Q: The target is acyl carrier protein from Aerococcaceae, and the site is an acidic, largely helical surface with exposed hydrophobic residues. The binder is an antibody Fv.

Target: MPQTQEVFQTVQRLIVERFGLTEDKVTNEMTFEDLGADSIDVFELIMELEDTFSVQFEDSRIEALKNVGDVVTYIDQLTP

Starting Fv: VH: QVQLQESGAGLVKPSETLSLTCGVAGGSISSYLLSWIRQPPGKGLEWIGEIYGGRMRFYNPSLKSRVTISVDTSKSQFSLKLSSVTAADTAVYYCARDDRIGRRRVGFAYWGQGTLVTVSS VL: DIQMTQSPSILSASVGDRVTITCRASQSIRTRLAWYQQKPGKAPTLVIYDATSLYSGVPSRFSGTESGTEFTLTISSLQPDDFATYYCQQKLGLLVTFGQGTKLEIK

Structure prediction before any mutation:
Amino acid sequence: MPQTQEVFQTVQRLIVERFGLTEDKVTNEMTFEDLGADSIDVFELIMELEDTFSVQFEDSRIEALKNVGDVVTYIDQLTP
Amino acid sequence: QVQLQESGAGLVKPSETLSLTCGVAGGSISSYLLSWIRQPPGKGLEWIGEIYGGRMRFYNPSLKSRVTISVDTSKSQFSLKLSSVTAADTAVYYCARDDRIGRRRVGFAYWGQGTLVTVSS
Amino acid sequence: DIQMTQSPSILSASVGDRVTITCRASQSIRTRLAWYQQKPGKAPTLVIYDATSLYSGVPSRFSGTESGTEFTLTISSLQPDDFATYYCQQKLGLLVTFGQGTKLEIK
């Protein structure tokens, strides 16, 4: 599997668990509004992603994240 | 009890930067979702943006290019900077805390008294 | 972006009247709507949250309803203290939008 697809699947599982969705509902285009996530929900998701991938997100980059695909792409950049 | 208080210059010249600070008493500032909201005289409320955990910053898209919100945890303060102001930025500026009870959103339960900022030559 | 359309802009009523203010969202916002009351020269105060929940200390004559994308604030028997401007506010996700306000005036 490509690294990006492995990252997506892990992010997908975390979103499914936290927001109570089914896997088929989680797409790269899914936005935080689609999730019904507020800033607290996003913060908690970011913390869990940092733990899961052993990375630290830059604050300025967090502001630019709009959808699941952005999150996956950013994690790929941090985990070469 | 949680109390919020705005401070800063009440008069700002066009093209300059509006700068306000909100003091937050009665709790840890990093634990709260904190917002700036403004109201032009005689008009409605406009959300400017928010900050959570000292890290999560989100802004009204119509203002995003001109807005910076930051926090100073050592002073229990958070701030607003709005650059390149015009007369349209004349408003009462409020700081507010956006609350939850568990996972339920409550909304802005705590507001400062508001401070008028006038943009005039 | 989610637009909140509030109606009416001005509502004239008498003490004792039942009044209803409406807020319509441009898309589904679930129950993520709040109502605020604002008196002249003062900050807004929270009345209703989560579309229908009465905030602590708010009189029981205030109530909120939700049906699809239409939300209402009702005051069952208007009191002198209730003459104010009312705003709805959505926060489905990260962005916040207020309605334009309804001024409730004494007739």
């Amino acid at each position: 599997m490509p690294q990006t697809q492995e990252v997506f699947q892990t992010v997908q599982r975390l979103i499914v668990e936290r927001f109570g969705l089914t896997e088929d509902k989680v797409t790269n285009e899914m936005t935080f509004e689609d999730l019904g996530a507020d800033s607290i929900d996003v913060f908690e998701l970011i913390m869990e992603l940092e733990d899961t991938f052993s990375v630290q997100f830059e604050d300025s980059r967090i502001e630019a994240l709009k959808n699941v695909g952005d999150v996956v792409t950013y994690i790929d950049q941090l985990t070469p | 009890q949680v109390q919020l208080q705005e401070s800063g210059a009440g008069l700002v010249k066009p093209s300059e930067t509006l700068s306000l600070t909100c003091g937050v008493a009665g709790g840890s500032i990093s634990s709260y979702l904190l917002s700036w909201i403004r109201q032009p005289p005689g008009k409605g409320l406009e959300w400017i943006g928010e900050i959570y955990g000292g890290r999560m910053r989100f802004y009204n898209p119509s203002l995003k290019s001109r807005v910076t919100i930051s926090v100073d945890t050592s002073k229990s303060q958070f701030s607003l900077k709005l650059s390149s102001v015009t007369a349209a930025d004349t408003a009462v500026y409020y700081c507010a805390r956006d609350d939850r009870i568990g996972r339920r959103r409550v909304g802005f339960a705590y507001w400062g008294q508001g401070t008028l900022v006038t943009v005039s030559s | 972006d989610i637009q909140m359309t509030q109606s009416p802009s001005i509502l004239s009523a008498s003490v004792g009247d039942r009044v209803t203010i409406t807020c319509r969202a441009s898309q589904s916002i679930r129950t993520r709507l709040a109502w605020y009351q604002q008196k002249p020269g003062k900050a807004p105060t929270l009345v209703i949250y989560d579309a229908t929940s009465l905030y602590s200390g708010v009189p029981s004559r205030f109530s909120g309803t939700e049906s699809g994308t239409e939300f209402t604030l009702t005051i069952s028997s208007l009191q002198p203290d209730d003459f104010a401007t009312y705003y709805c506010q959505q926060k489905l996700g990260l962005l916040v939008t207020f309605g334009q306000g309804t001024k409730l005036e004494i007739k």

How should I read the candidates?

A: Every structure and binding outcome here is computed, and none comes from an assay. Each candidate is made from and compared with the template, the best design so far. Binder residues are marked HC or LC for heavy or light chain, numbered sequentially along each; unmarked residues are the target's.

Q: Does HC p.Tyr52Asn + LC p.Arg30Gly make the binder stick better?

A: No, predicted binding stays roughly where it was, and the template stands. HC Asn52 keeps the tyrosine's contact with Phe43 but loses Ile40. LC Arg30 only grazes the target, so glycine probably sacrifices little.

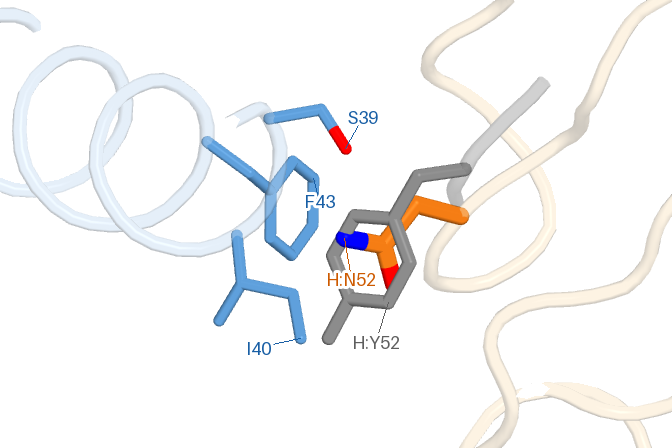
HC p.Tyr52Asn is shown with the old side chain gray, the new one orange, and target Ser39, Ile40 and Phe43 blue. These views use one predicted model apiece and draw its polar contacts as dashes; the text follows the consensus of the predictions, so the two can differ.

Q: Is HC p.Gly53Gln + HC p.Phe58Ile + LC p.Leu92Trp a gain or a loss?

A: A predicted gain, and the new template. HC Gln53 rests against Phe43, while LC Trp92 turns glancing contacts into packing on Glu33 and Gly36 and hydrogen-bonds to the Glu33 backbone. Together these may outweigh HC Ile58's looser contact with Ser39.

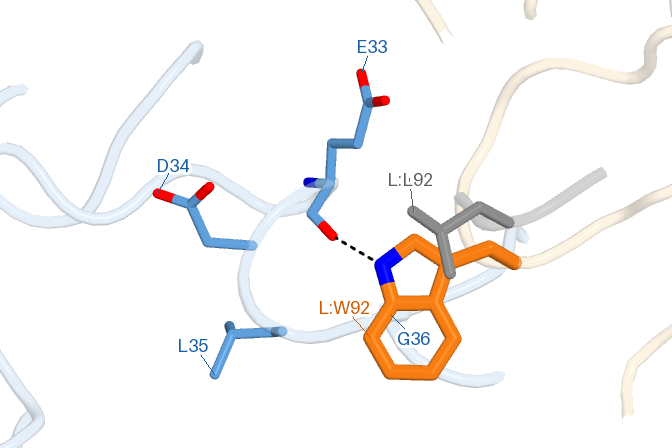
LC p.Leu92Trp is shown with target Glu33 and Gly36.

Q: Verdict on HC p.Leu33Met + HC p.Arg55Leu?

A: Strongly detrimental in the prediction, with no reliable pose. In the template, HC Leu33 meets Ile40, and HC Arg55 forms salt bridges with target Glu50 and Asp59. Leucine cannot pair with those acids, a plausible cost, though either mutation could be responsible.

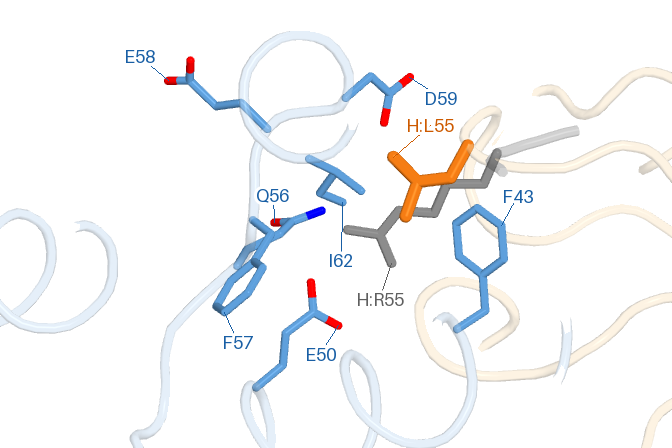
HC p.Arg55Leu is shown with target Phe43, Glu50 and Asp59.

Q: In what direction, if any, does HC p.Tyr52Ile + HC p.Arg100Asn + LC p.Leu94Ile move binding?

A: Downward, as modelled. HC Asn100 loses the arginine's salt bridges to Asp38 and Asp41, and neither new HC residue packs against Ile40. LC Ile94 trades Phe32, Asp38 and a backbone bond with Ala37 for Ser39 and Val42.

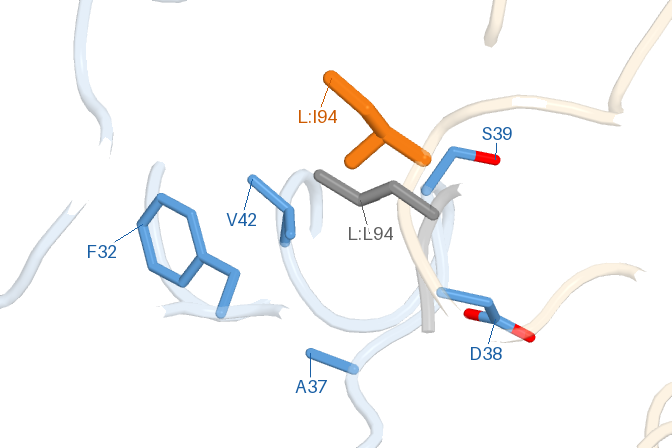
LC p.Leu94Ile is shown with target Phe32, Ser39 and Val42.

Q: Does HC p.Tyr52Met + LC p.Trp92Thr + LC p.Gly93Phe improve binding?

A: No, predicted binding is far worse. The aromatic rings covering Ile40 and Phe43 on one side, and Glu33 and Gly36 on the other, are removed. Without a trustworthy pose, contacts cannot show which mutation matters.

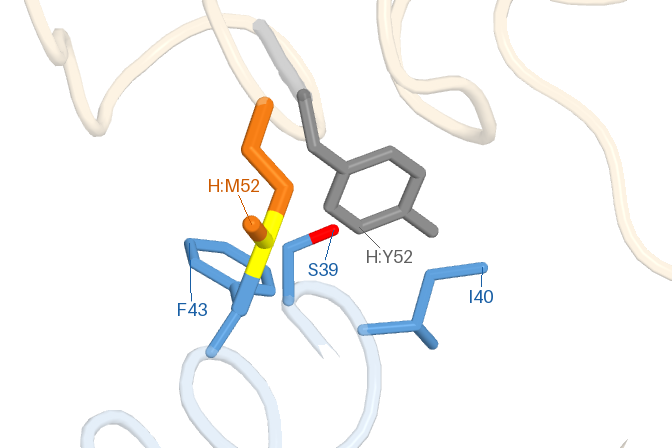
HC p.Tyr52Met is shown with target Ile40 and Phe43.

Q: Is LC p.Gln27Tyr + LC p.Arg32Gln a gain or a loss?

A: A computed loss. LC Tyr27 gains packing against Glu33, but LC Gln32 drops the arginine's hydrogen bond to the Gly36 backbone, and HC Arg100 leaves Asp38 and Asp41 for Glu44. A shorter, neutral side chain at LC 32 may suit this acidic loop less well.

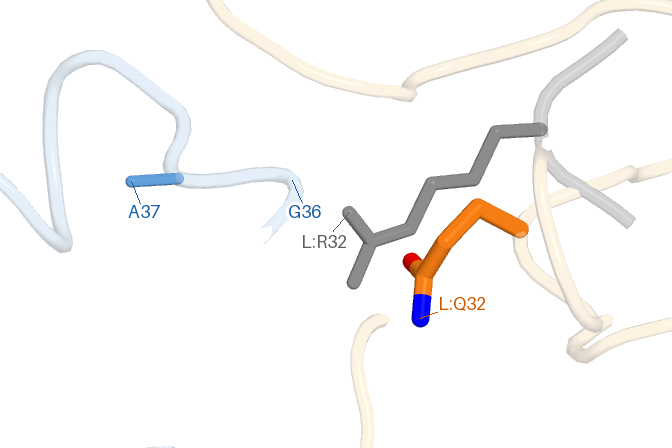
LC p.Arg32Gln is shown with target Gly36 and Ala37.

Q: Verdict on HC p.Ile58Leu + LC p.Gly93Asp?

A: Predicted to be highly detrimental. The pose shifts: HC Leu58 reaches Phe43 and Glu63, while HC Arg55 loses its Phe43 packing and Asp59 salt bridge. LC Gly93 sits near Asp38, so an aspartate there may be repelled.

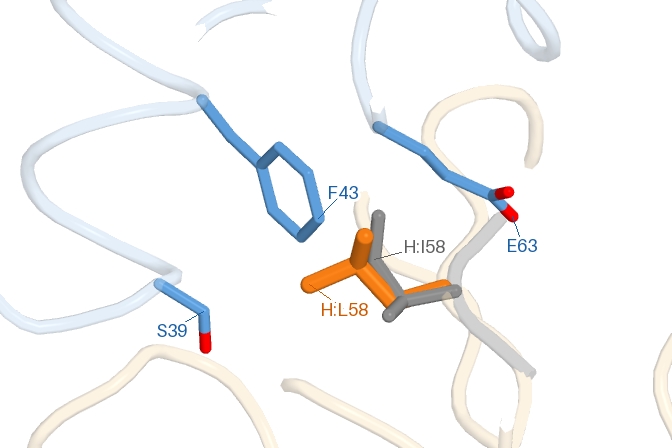
HC p.Ile58Leu is shown with target Phe43 and Glu63, the old binder overlaid on the new pose.

Q: Which way does HC p.Arg55Gly + LC p.Trp92Phe move binding?

A: Sharply downward in the prediction, which yields no dependable pose. Glycine cannot replace HC Arg55's salt bridges, and phenylalanine lacks the ring nitrogen through which LC Trp92 presumably bonds to the Glu33 backbone. Both may contribute.

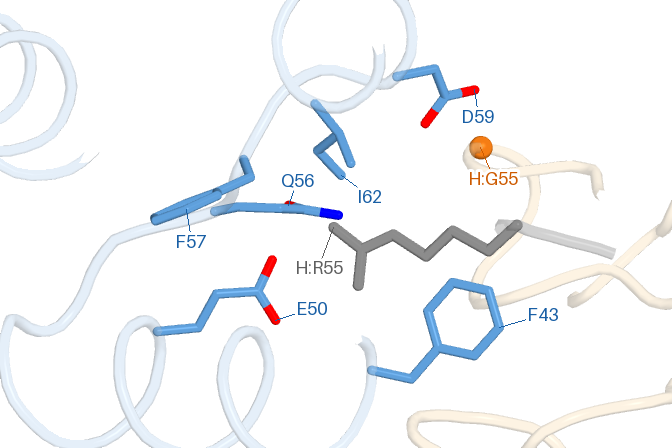
HC p.Arg55Gly is shown with target Glu50, Phe57 and Asp59.

Q: Does HC p.Arg100Leu + LC p.Trp92Leu make it stick better?

A: Yes, predicted binding improves, and this becomes the template. HC Leu100 gives up the Asp38 and Asp41 salt bridges but stays on Ile40. The restored LC Leu92 keeps the packing without the hydrogen bond. The pose shifts, bringing HC Tyr52 to Glu44, HC Gln53 to Met47 and HC Met56 to Ile46. Broader coverage of that helix may repay the lost bonds.

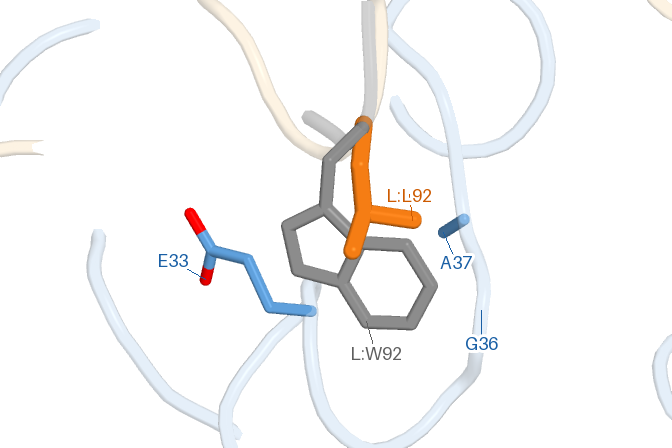
LC p.Trp92Leu is shown with target Glu33 and Gly36, the old binder overlaid on the new pose.

Q: Is HC p.Tyr52His + HC p.Arg103Gly a gain or a loss?

A: A modelled loss. The smaller HC His52 retains Ile40 and Phe43 but misses Glu44 and Met47. That apparently outweighs any relief from removing HC Arg103's positive charge near Arg18.

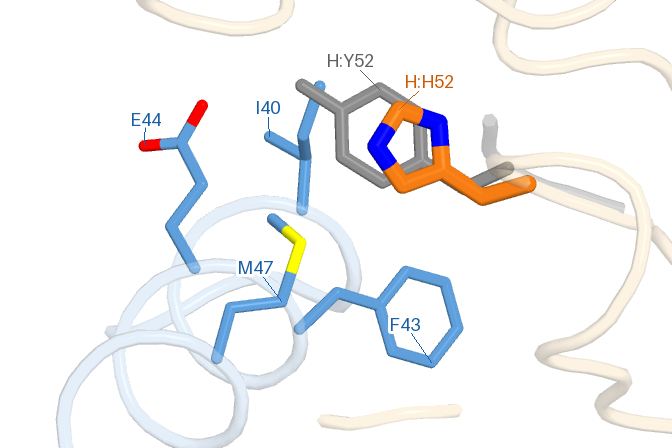
HC p.Tyr52His is shown with target Ile40, Phe43, Glu44 and Met47.

Q: Verdict on LC p.Lys91His + LC p.Leu95Tyr?

A: Beneficial by prediction, so both join the template. LC His91 only skims Asp38, like the lysine, and LC Tyr95 newly brushes Glu63. Neighbouring LC Leu94 exchanges Phe32 and Ser39 for Glu63. These contacts do not clearly explain the gain.

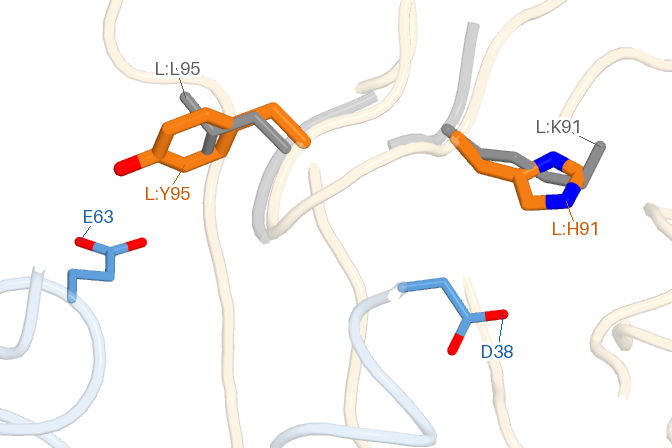
LC p.Lys91His + LC p.Leu95Tyr is shown with target Asp38 and Glu63.

Q: In what direction does HC p.Tyr52Phe + HC p.Met56Pro + HC p.Arg57Pro move binding?

A: Steeply downward, as computed. HC Phe52 holds none of the tyrosine's contacts, HC Pro56 loses Ile46 and Met47, and HC Pro57 loses the Asp59 salt bridge. Consecutive prolines restrict the backbone and may distort this loop, CDR-H2.

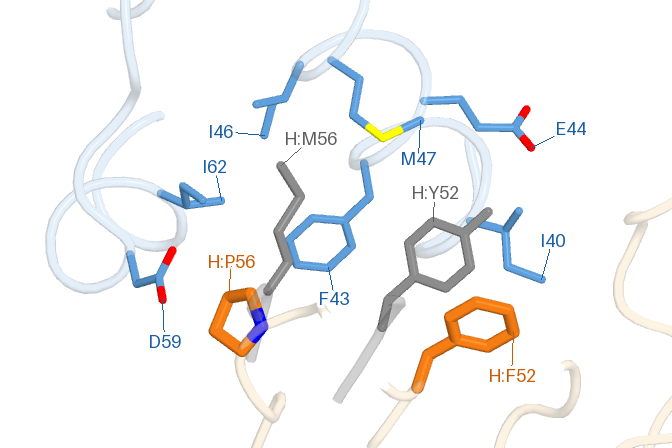
HC p.Tyr52Phe + HC p.Met56Pro is shown with target Phe43, Ile46 and Met47.

Q: Does HC p.Arg103Trp + LC p.Gly93His improve binding?

A: No, it makes predicted binding much worse. HC Trp103 finds Met47, Glu48 and Asp51 in a shifted pose, but LC His93 lacks the glycine's backbone bonds to Ala37 and Ser39, and HC Leu33 and HC Tyr52 leave Ile40. The new contacts seem to cost more valuable ones.

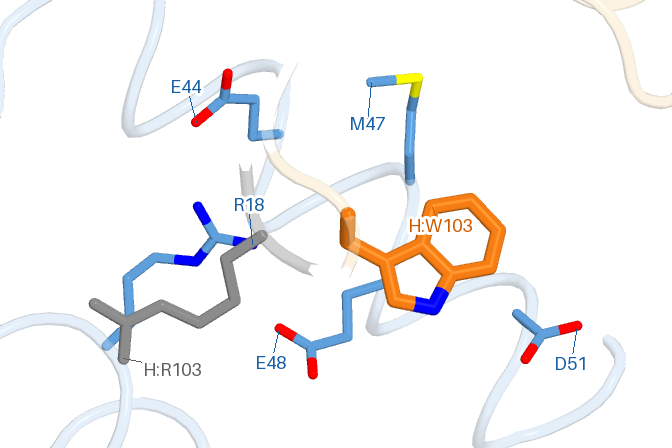
HC p.Arg103Trp is shown with target Arg18, Met47 and Asp51, the old binder overlaid on the new pose.

Q: Is HC p.Tyr52Phe + HC p.Met56Pro + HC p.Leu100Arg a gain or a loss?

A: A predicted loss. HC Arg100 adds a salt bridge to Glu44, but HC Phe52 cannot hydrogen-bond there, and HC Pro56 abandons Phe43, Ile46 and Met47. The added charge pair seemingly fails to offset the lost hydrophobic packing.

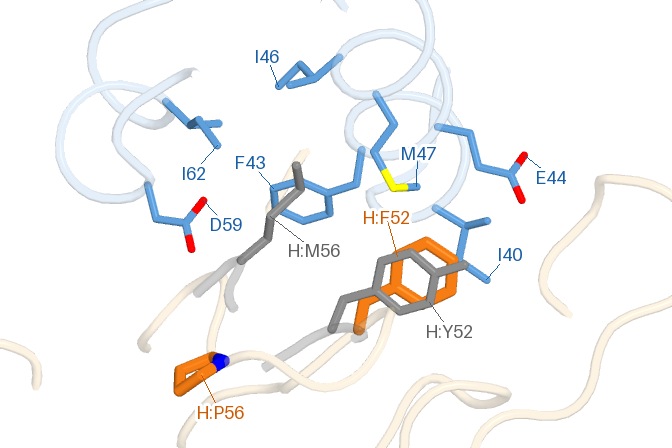
HC p.Tyr52Phe + HC p.Met56Pro is shown with target Phe43, Glu44 and Asp59.

Q: Verdict on HC p.Tyr52Phe + LC p.Arg30Lys?

A: Neutral in the prediction, so the template stays. HC Phe52 loses Met47 and the Glu44 hydrogen bond but still lies against Ile40, Phe43 and Glu44. LC Lys30 keeps Gly36 while losing a bond to the Asp34 backbone. Both bonds look dispensable, suggesting the earlier HC Phe52 candidates suffer mainly from their other mutations.

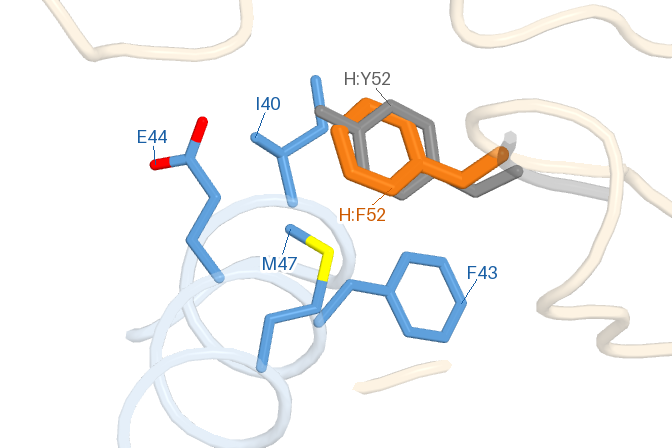
HC p.Tyr52Phe is shown with target Ile40, Phe43 and Glu44.

Q: Which way does HC p.Arg55Lys + LC p.Tyr95Lys move binding?

A: Downward, by prediction. HC Lys55 keeps the charge yet loses the salt bridges to target Glu50 and Asp59 and the bond to the Phe57 backbone. Arginine's longer reach and forked tip may matter, though LC Lys95 also loses a light contact with Glu63.

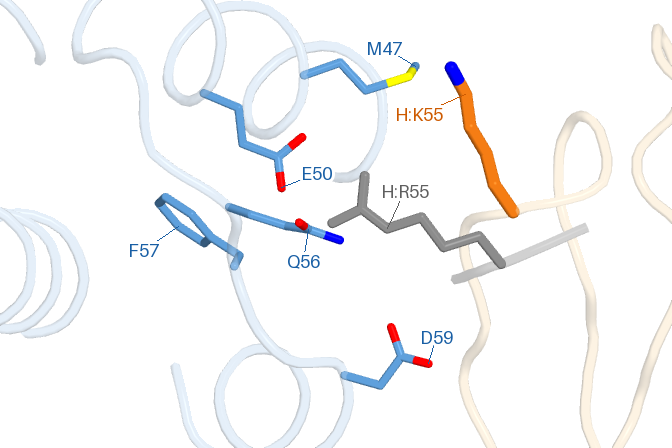
HC p.Arg55Lys is shown with target Glu50, Phe57 and Asp59.

Q: Does LC p.Arg30Lys + LC p.Gly93Phe make it stick better?

A: Yes, modelled binding improves, and both are kept. LC Phe93 preserves the backbone bonds to Ala37 and Ser39 and adds packing against Phe32, Glu33, Val42 and Lys66. LC Lys30 rests on Asp34 instead of bonding to it. Since that lysine also appears in a neutral candidate, the ring is the likelier contributor, though it is not isolated.

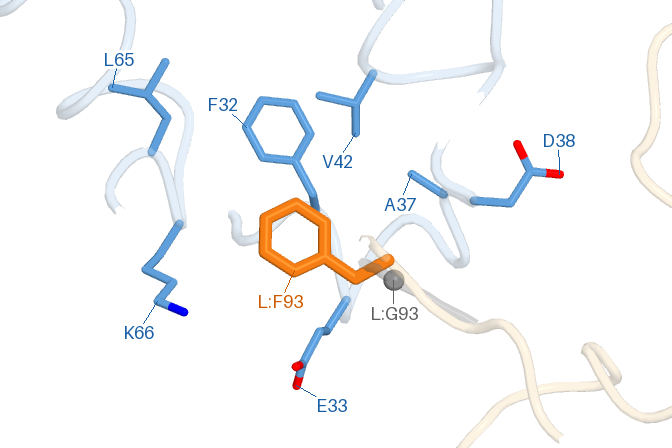
LC p.Gly93Phe is shown with target Phe32, Glu33, Val42 and Lys66.

Q: Which design is best overall?

A: That last template, predicted to bind far better than the start. It carries HC p.Gly53Gln + HC p.Phe58Ile + HC p.Arg100Leu + LC p.Arg30Lys + LC p.Lys91His + LC p.Gly93Phe + LC p.Leu95Tyr.

Final Fv: VH: QVQLQESGAGLVKPSETLSLTCGVAGGSISSYLLSWIRQPPGKGLEWIGEIYQGRMRIYNPSLKSRVTISVDTSKSQFSLKLSSVTAADTAVYYCARDDLIGRRRVGFAYWGQGTLVTVSS VL: DIQMTQSPSILSASVGDRVTITCRASQSIKTRLAWYQQKPGKAPTLVIYDATSLYSGVPSRFSGTESGTEFTLTISSLQPDDFATYYCQQHLFLYVTFGQGTKLEIK

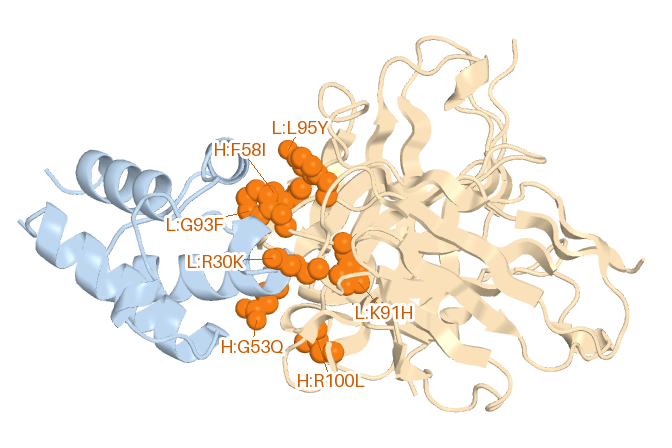
The final complex shows the target pale blue, the binder pale orange and side chains differing from the start as orange spheres.

Q: What does this target want from a binder?

A: The predictions favor hydrophobic cover on the helix from Ile40 to Met47: HC Leu33 and HC Leu100 on Ile40, HC Met56 and HC Ile58 on Phe43, and tyrosine or phenylalanine at HC 52 spanning both. For the flanking acids they favor arginines, with HC Arg55 at target Glu50, HC Arg57 at Asp59 and LC Arg32 at Asp38.

In CDR-L3, they favor backbone bonds to Ala37 and Ser39, with packing from LC Leu92, LC Phe93, LC Leu94 and LC Tyr95. Context matters, since LC Phe93 also appears in a much poorer candidate.

Although always in combination with other mutations, the predictions disfavor replacing HC Arg55 or LC Arg32, prolines in CDR-H2, tryptophan at HC 103, and aspartate or histidine at LC 93.